User: The target is a DUF2383 domain-containing protein from Arcticibacter.

Target sequence: MILQMNNDETSKELSAIEKLLSYSLEEVSIFDKLAEDKTSGKFRSTFARYSFLREQHAMSIKFYLRSRGLCLKKVSEGLTKQNGHSWKELKAALERSDYDAIARITGQAADTTVTLYEDALKNALTTDASMYKMLSEHLQQIRKMNTYAS

Starting nanobody, numbered sequentially rather than by an antibody scheme: EVQLVESGGGLVQPGGSLRLSCAASGRISSIGDMGWYRQAPGKGRELVAGIIIRSGYPGYADSVKGRFTISRDNAKNTLYLQMNSLRPEDTAVYYCAFWGFNSVVTGRDGSDYWGQGTLVTVSS

All structures and binding effects here are computed, not measured.

What does R54A/V104S do?

Model: It gives a large predicted loss. In the binder's CDR2, Arg54 forms salt bridges with target Asp32 and Glu55, hydrogen-bonds to Ser51 and rests against Phe52. Alanine cannot supply those polar bonds, and the variant has no reliable docked position. Binder Val104 lacks a steady contact, so losing the arginine is the likelier cause, though the pair does not isolate it.

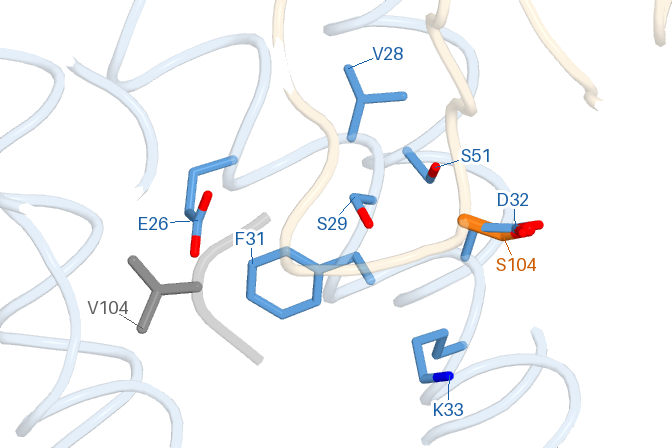
V104S overlaid on the earlier pose near target Val28, Ser29 and Asp32, with the old side chain gray, the new one orange and target residues blue. The close-ups each come from a single predicted structure, whose polar contacts are dashed; a bond that most other predictions lack is treated as absent in the text.

User: What about Y57S?

Model: It underperforms in silico. Tyr57 in CDR2 lies against target Gln56 and Met59. Serine trades that packing for a hydrogen bond to Gln56, and the pose shifts, bringing binder Phe101 against target Met59. The new contacts apparently cannot replace the broad aromatic ring.

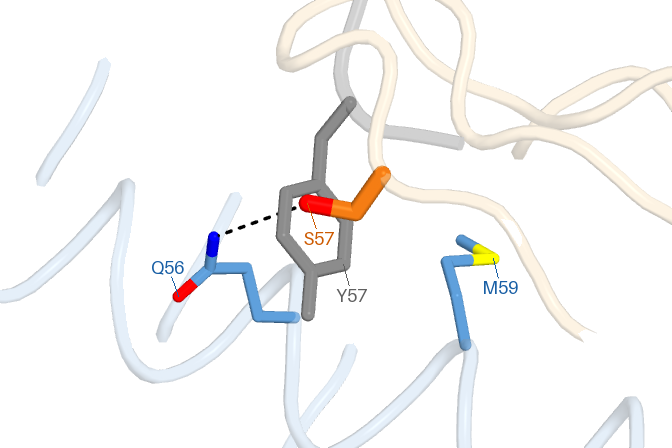
Y57S beside target Gln56 and Met59.

User: How does R54Y fare?

Model: The predicted loss is large. Tyrosine can pack and hydrogen-bond, but lacks the positive charge that binder Arg54 offers target Asp32 and Glu55. This change alone leaves the nanobody without a dependable placement.

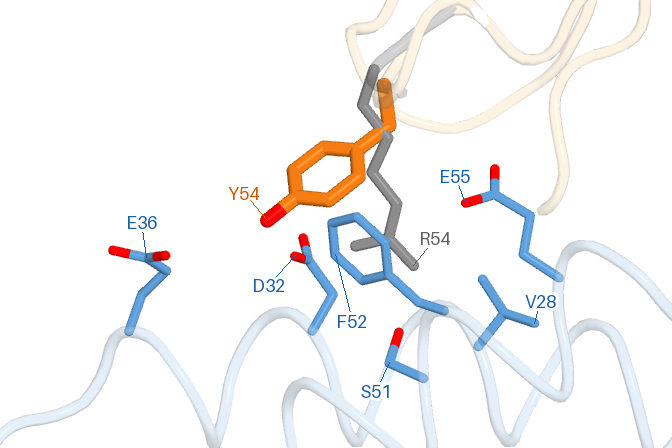
R54Y overlaid on the earlier pose, near target Asp32, Ser51, Phe52 and Glu55.

User: And S103N?

Model: It is about level with the starting design, which remains the incumbent. Ser103 in CDR3 has no steady partner, and the longer asparagine only grazes target Arg66, probably too lightly to matter.

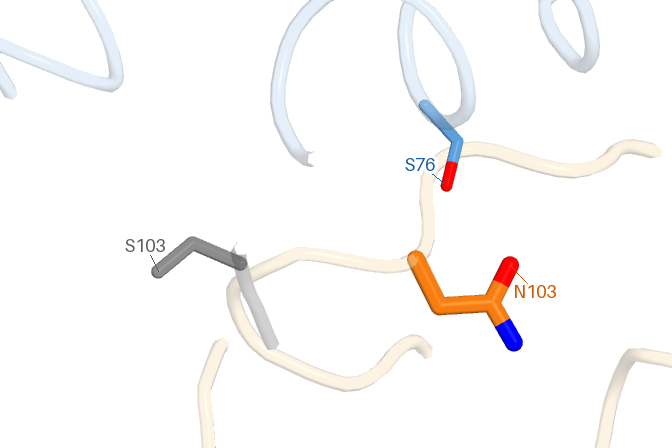
S103N near target Ser76, with the old binder overlaid on the new pose.

User: What happens with I52K/N102S?

Model: The pair brings a predicted loss. Ile52 in CDR2 sits against target Glu55, Gln56 and Met59. In a different pose, lysine instead forms salt bridges with target Asp32 and Glu55 and contacts Ser51 and Phe52. These are the original partners of binder Arg54, so the two positive side chains may compete for one site. In CDR3, N102S also removes a faint contact with target Leu79, and the two effects cannot be separated.

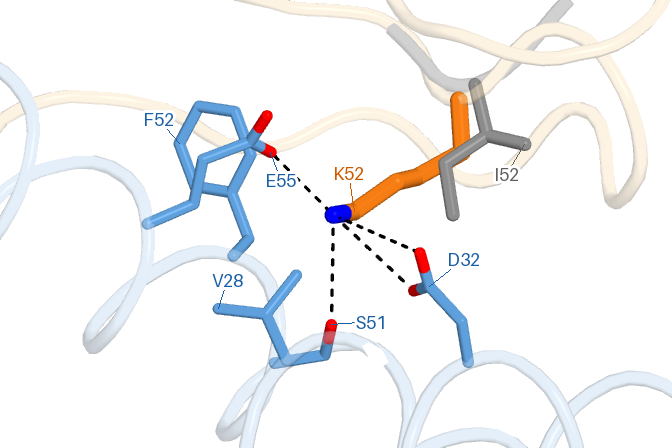
I52K near target Asp32, Ser51, Phe52 and Glu55, with the old binder overlaid on the new pose.

User: What does S111T do?

Model: It outperforms the incumbent in silico and is carried forward. Threonine adds a methyl group in CDR3, but neither residue steadily touches the target, so the contacts do not explain the gain.

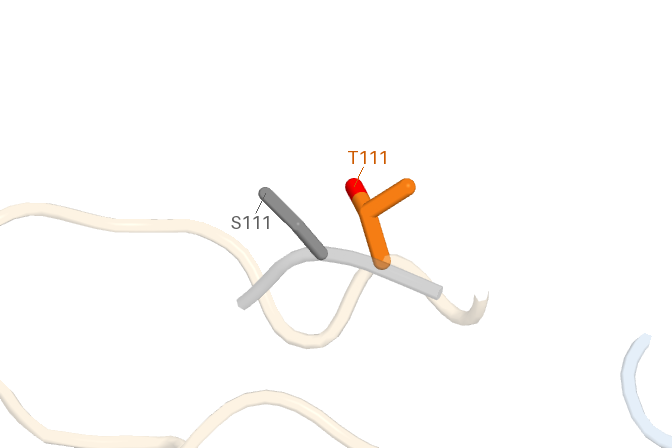
S111T with the old binder overlaid on the new pose and no target residue close enough to draw.

User: On that background, what about R54K?

Model: It underperforms by a wide margin in silico, with no trustworthy pose. Lysine keeps the charge, so charge alone seems insufficient. Arginine's flat guanidinium group donates hydrogen bonds in several directions, which probably lets it engage target Asp32, Glu55 and Ser51 together.

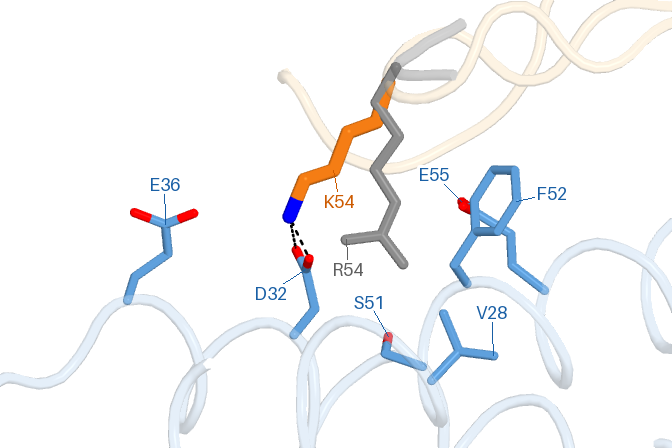
R54K among target Asp32, Ser51, Phe52 and Glu55.

User: And I31V?

Model: The result is a large predicted loss. In the incumbent, Ile31 of CDR1 brushes target Asp32 and Glu55, while valine, one carbon smaller, keeps no steady contact. Reach may matter here, although such light contacts hardly explain the size of the loss.

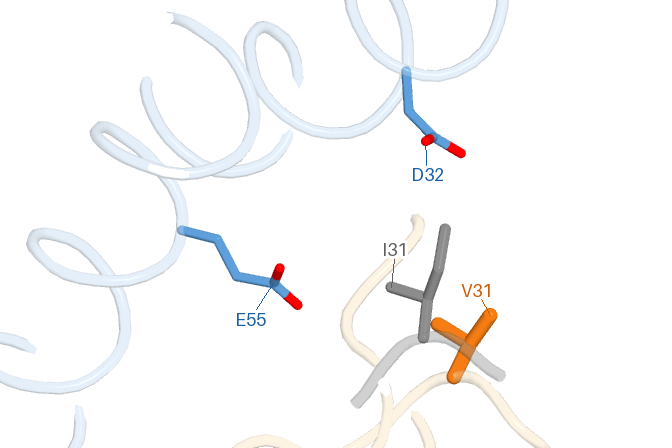
I31V near target Asp32 and Glu55.

User: How does D33E compare?

Model: It underperforms the incumbent in silico. Asp33 in CDR1 forms a salt bridge with target Lys62. Glutamate keeps it, adds another with target Arg66 and leans on Met59, so the contacts alone do not account for the loss. The longer, more flexible side chain may cost more to hold in place.

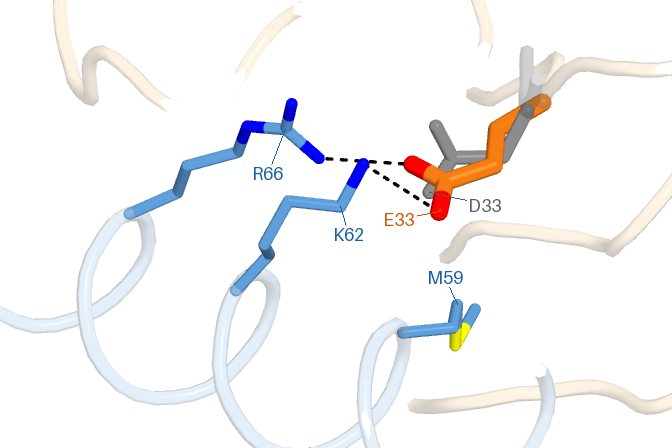
D33E beside target Met59, Lys62 and Arg66.

User: What comes of S30Y/G59V?

Model: This variant gives a predicted gain, and both changes join S111T in the incumbent. In CDR1, Ser30 has no steady partner, whereas tyrosine lightly meets target Asp32 and Phe52. In CDR2, Gly59 only skims target Met59 and Phe63, whereas valine nestles against both. Binder Asp33 also gains packing against target Met59. Covering that hydrophobic patch is a plausible reason, but neither change is tested alone.

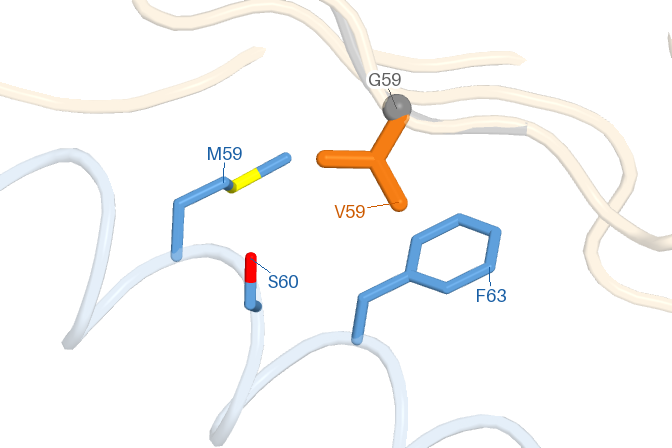
G59V beside target Met59, Ser60 and Phe63.

User: What about R54H/Y57N?

Model: A large predicted loss follows, and no convincing pose emerges. Histidine is shorter than arginine and mostly neutral, a poor match for target Asp32 and Glu55. Asparagine removes the binder ring that lies against target Gln56. The other replacements of binder Arg54 suggest that R54H could be enough, though both changes may contribute.

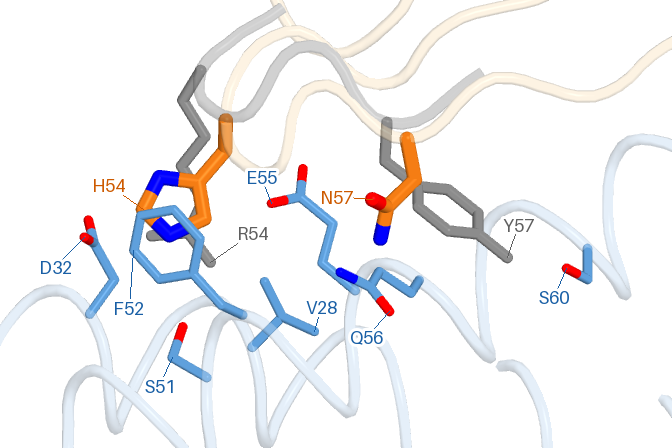
R54H/Y57N overlaid on the earlier pose, near target Asp32, Phe52, Glu55 and Gln56.

User: And Y57L?

Model: In silico, it underperforms. Like tyrosine, leucine rests on target Gln56, but the pose shifts. Binder Asp33 loses a salt bridge it now has with target Arg66, binder Leu47 parts from that arginine, and binder Val59 leaves target Met59. In exchange, binder Asp33 presses against target Lys62 and Phe63, and binder Tyr37 hydrogen-bonds to target Arg66. Since serine also shifts the pose, the ring at binder position 57 may help set the docking angle.

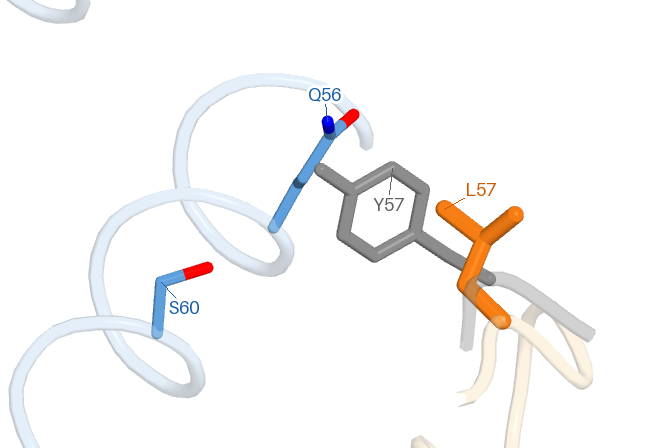
Y57L beside target Gln56 and Ser60.

User: What does I31L do?

Model: It yields a predicted gain and enters the incumbent. Binder Ile31 by now sits against target Asp32, while leucine spreads light contacts across Val28, Ser29, Asp32 and Glu55. Leucine is the same size but branches farther from the backbone, which may suit this surface and fits the loss with the shorter valine.

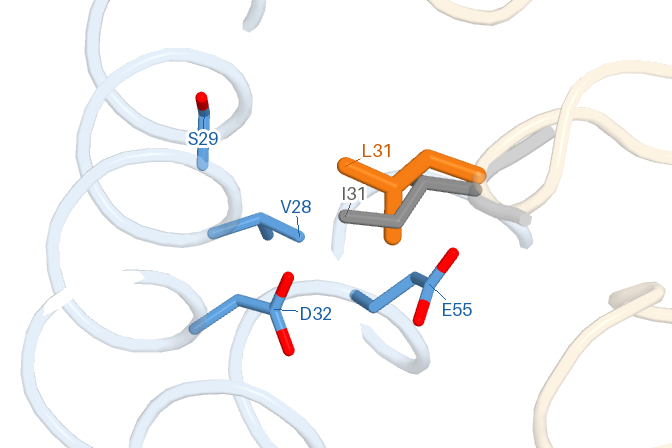
I31L near target Val28, Ser29, Asp32 and Glu55.

User: How does I51M/F101W fare?

Model: It registers a predicted loss. At position 51 in CDR2, either residue merely grazes target Met59. Phe101 in CDR3 covers target Leu25, Val28 and Ser29, and tryptophan loses Val28, although binder Leu31 gains packing against target Ser29. The bulkier ring may fit less well, but the methionine could share responsibility.

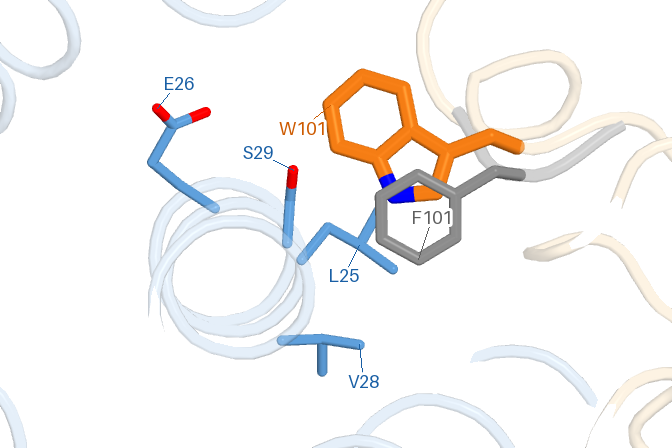
F101W beside target Leu25, Val28 and Ser29.

User: What about I53V?

Model: The prediction is essentially unchanged, so the incumbent stays. Neither residue at this CDR2 position steadily contacts the target. A backbone hydrogen bond between binder Val105 and target Leu72 disappears without evident cost.

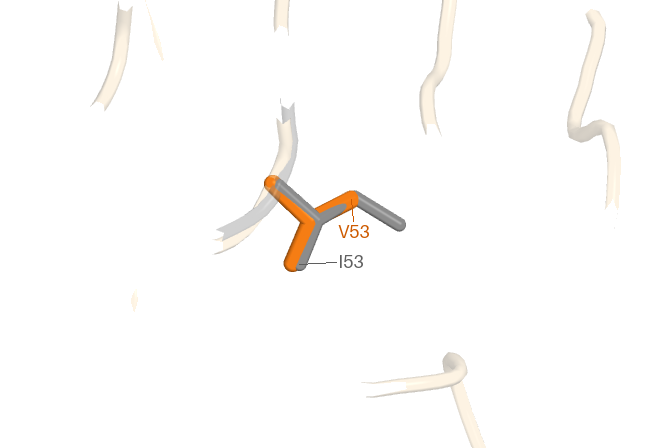
I53V, with no target residue close enough to draw.

User: And S55K/F101M?

Model: The variant underperforms heavily in silico and cannot be placed reliably. Ser55 in CDR2 sits against target Phe52, where lysine would add bulk and another positive charge beside binder Arg54. In CDR3, methionine removes the ring covering target Leu25, Val28 and Ser29. Either change, or both, could be responsible.

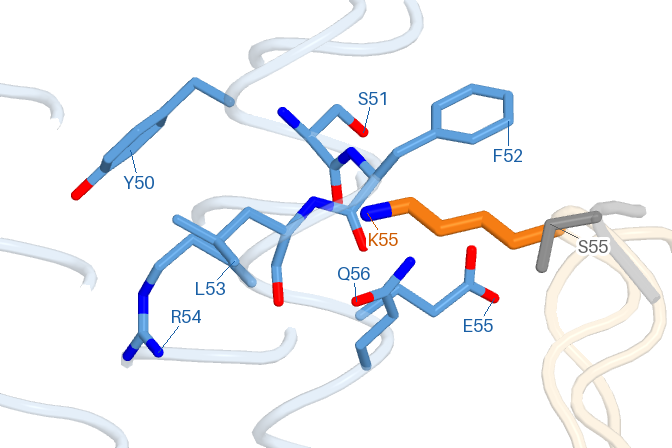
S55K overlaid on the earlier pose, near target Ser51, Phe52 and Gln56.

User: What happens with R108A?

Model: It comes out about even and is not kept. Arg108 in CDR3 only brushes target Gly69, and alanine has no steady contact. Unlike binder Arg54, this arginine forms no salt bridge with the target, which may be why it is dispensable.

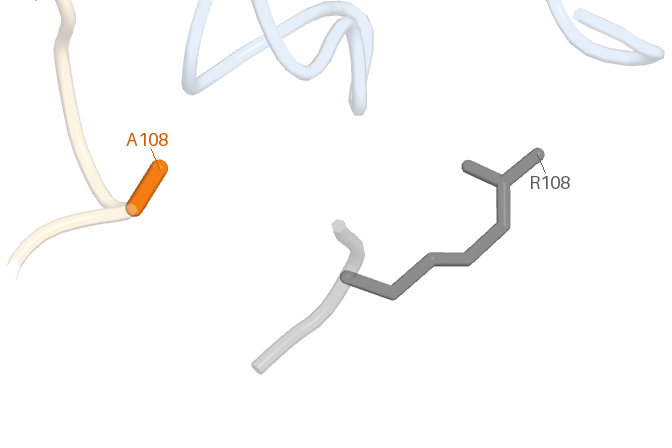
R108A with the old binder overlaid on the new pose and no target residue close enough to draw.

User: How about L31D?

Model: That change brings a predicted loss. Aspartate gives up leucine's light contacts with target Val28, Ser29, Asp32 and Glu55. Binder Arg54 also loses its hydrogen bonds to target Ser51, and binder Ile52 its packing against target Gln56. A short, negative side chain near two target carboxylates is probably repelled, disturbing its neighbours.

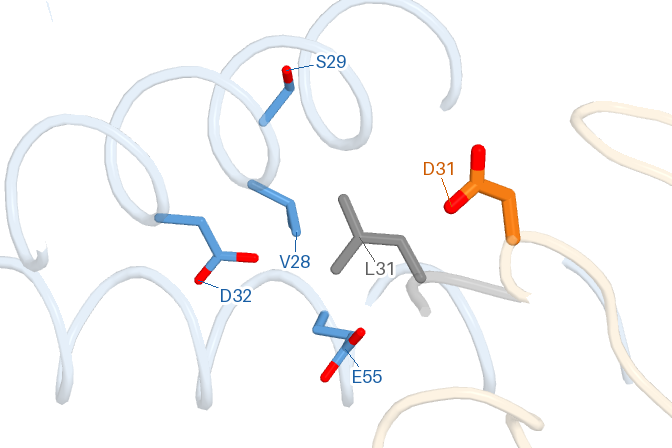
L31D near target Val28, Ser29, Asp32 and Glu55.

User: Which design is best overall?

Model: The incumbent carrying S30Y/I31L/G59V/S111T, which shows a large predicted gain over the start and has a confidently modelled interface.

Final sequence: EVQLVESGGGLVQPGGSLRLSCAASGRISYLGDMGWYRQAPGKGRELVAGIIIRSGYPVYADSVKGRFTISRDNAKNTLYLQMNSLRPEDTAVYYCAFWGFNSVVTGRDGTDYWGQGTLVTVSS

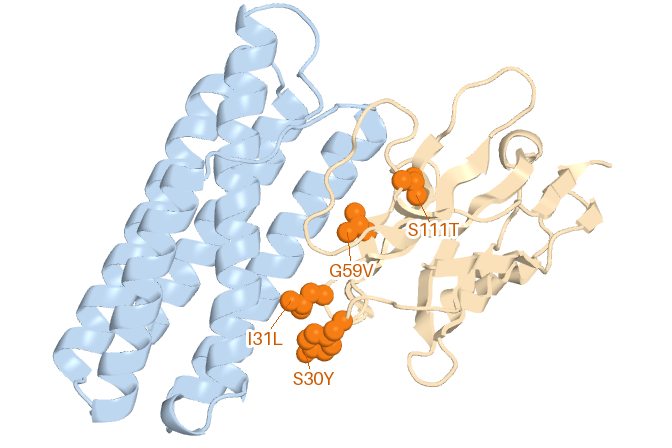
The final complex, with the target pale blue, the binder pale orange and the side chains of S30Y/I31L/G59V/S111T as orange spheres.

User: What does this target want from a binder?

Model: Above all, the predictions favor arginine at binder position 54, bridging target Asp32 and Glu55 while contacting Ser51 and Phe52. Around it, they favor hydrophobic Ile52 against target Glu55, Gln56 and Met59, small Ser55 against target Phe52, and aromatic Tyr57 against target Gln56.

The target's basic Lys62 and Arg66 pair with a short acid, binder Asp33. Its hydrophobic surfaces take nonpolar partners: binder Val59 and framework Leu47 on target Phe63, binder Phe101 on target Leu25 and Val28, and binder Val104 on target Leu21 and Leu72. Binder Leu47, Trp99 and Val105 also lie against target Arg66. Leucine is the best residue tried at binder position 31. Binder Tyr30 is supported only together with Val59, and Thr111 helps with no steady contact.

The predictions argue against replacing binder Arg54, even with lysine, removing the ring at 57, lengthening the acid at 33, or putting a shorter or acidic residue at 31. Less certainly, because the changes come in pairs, they disfavor lysine at 52 or 55 and tryptophan or methionine at 101.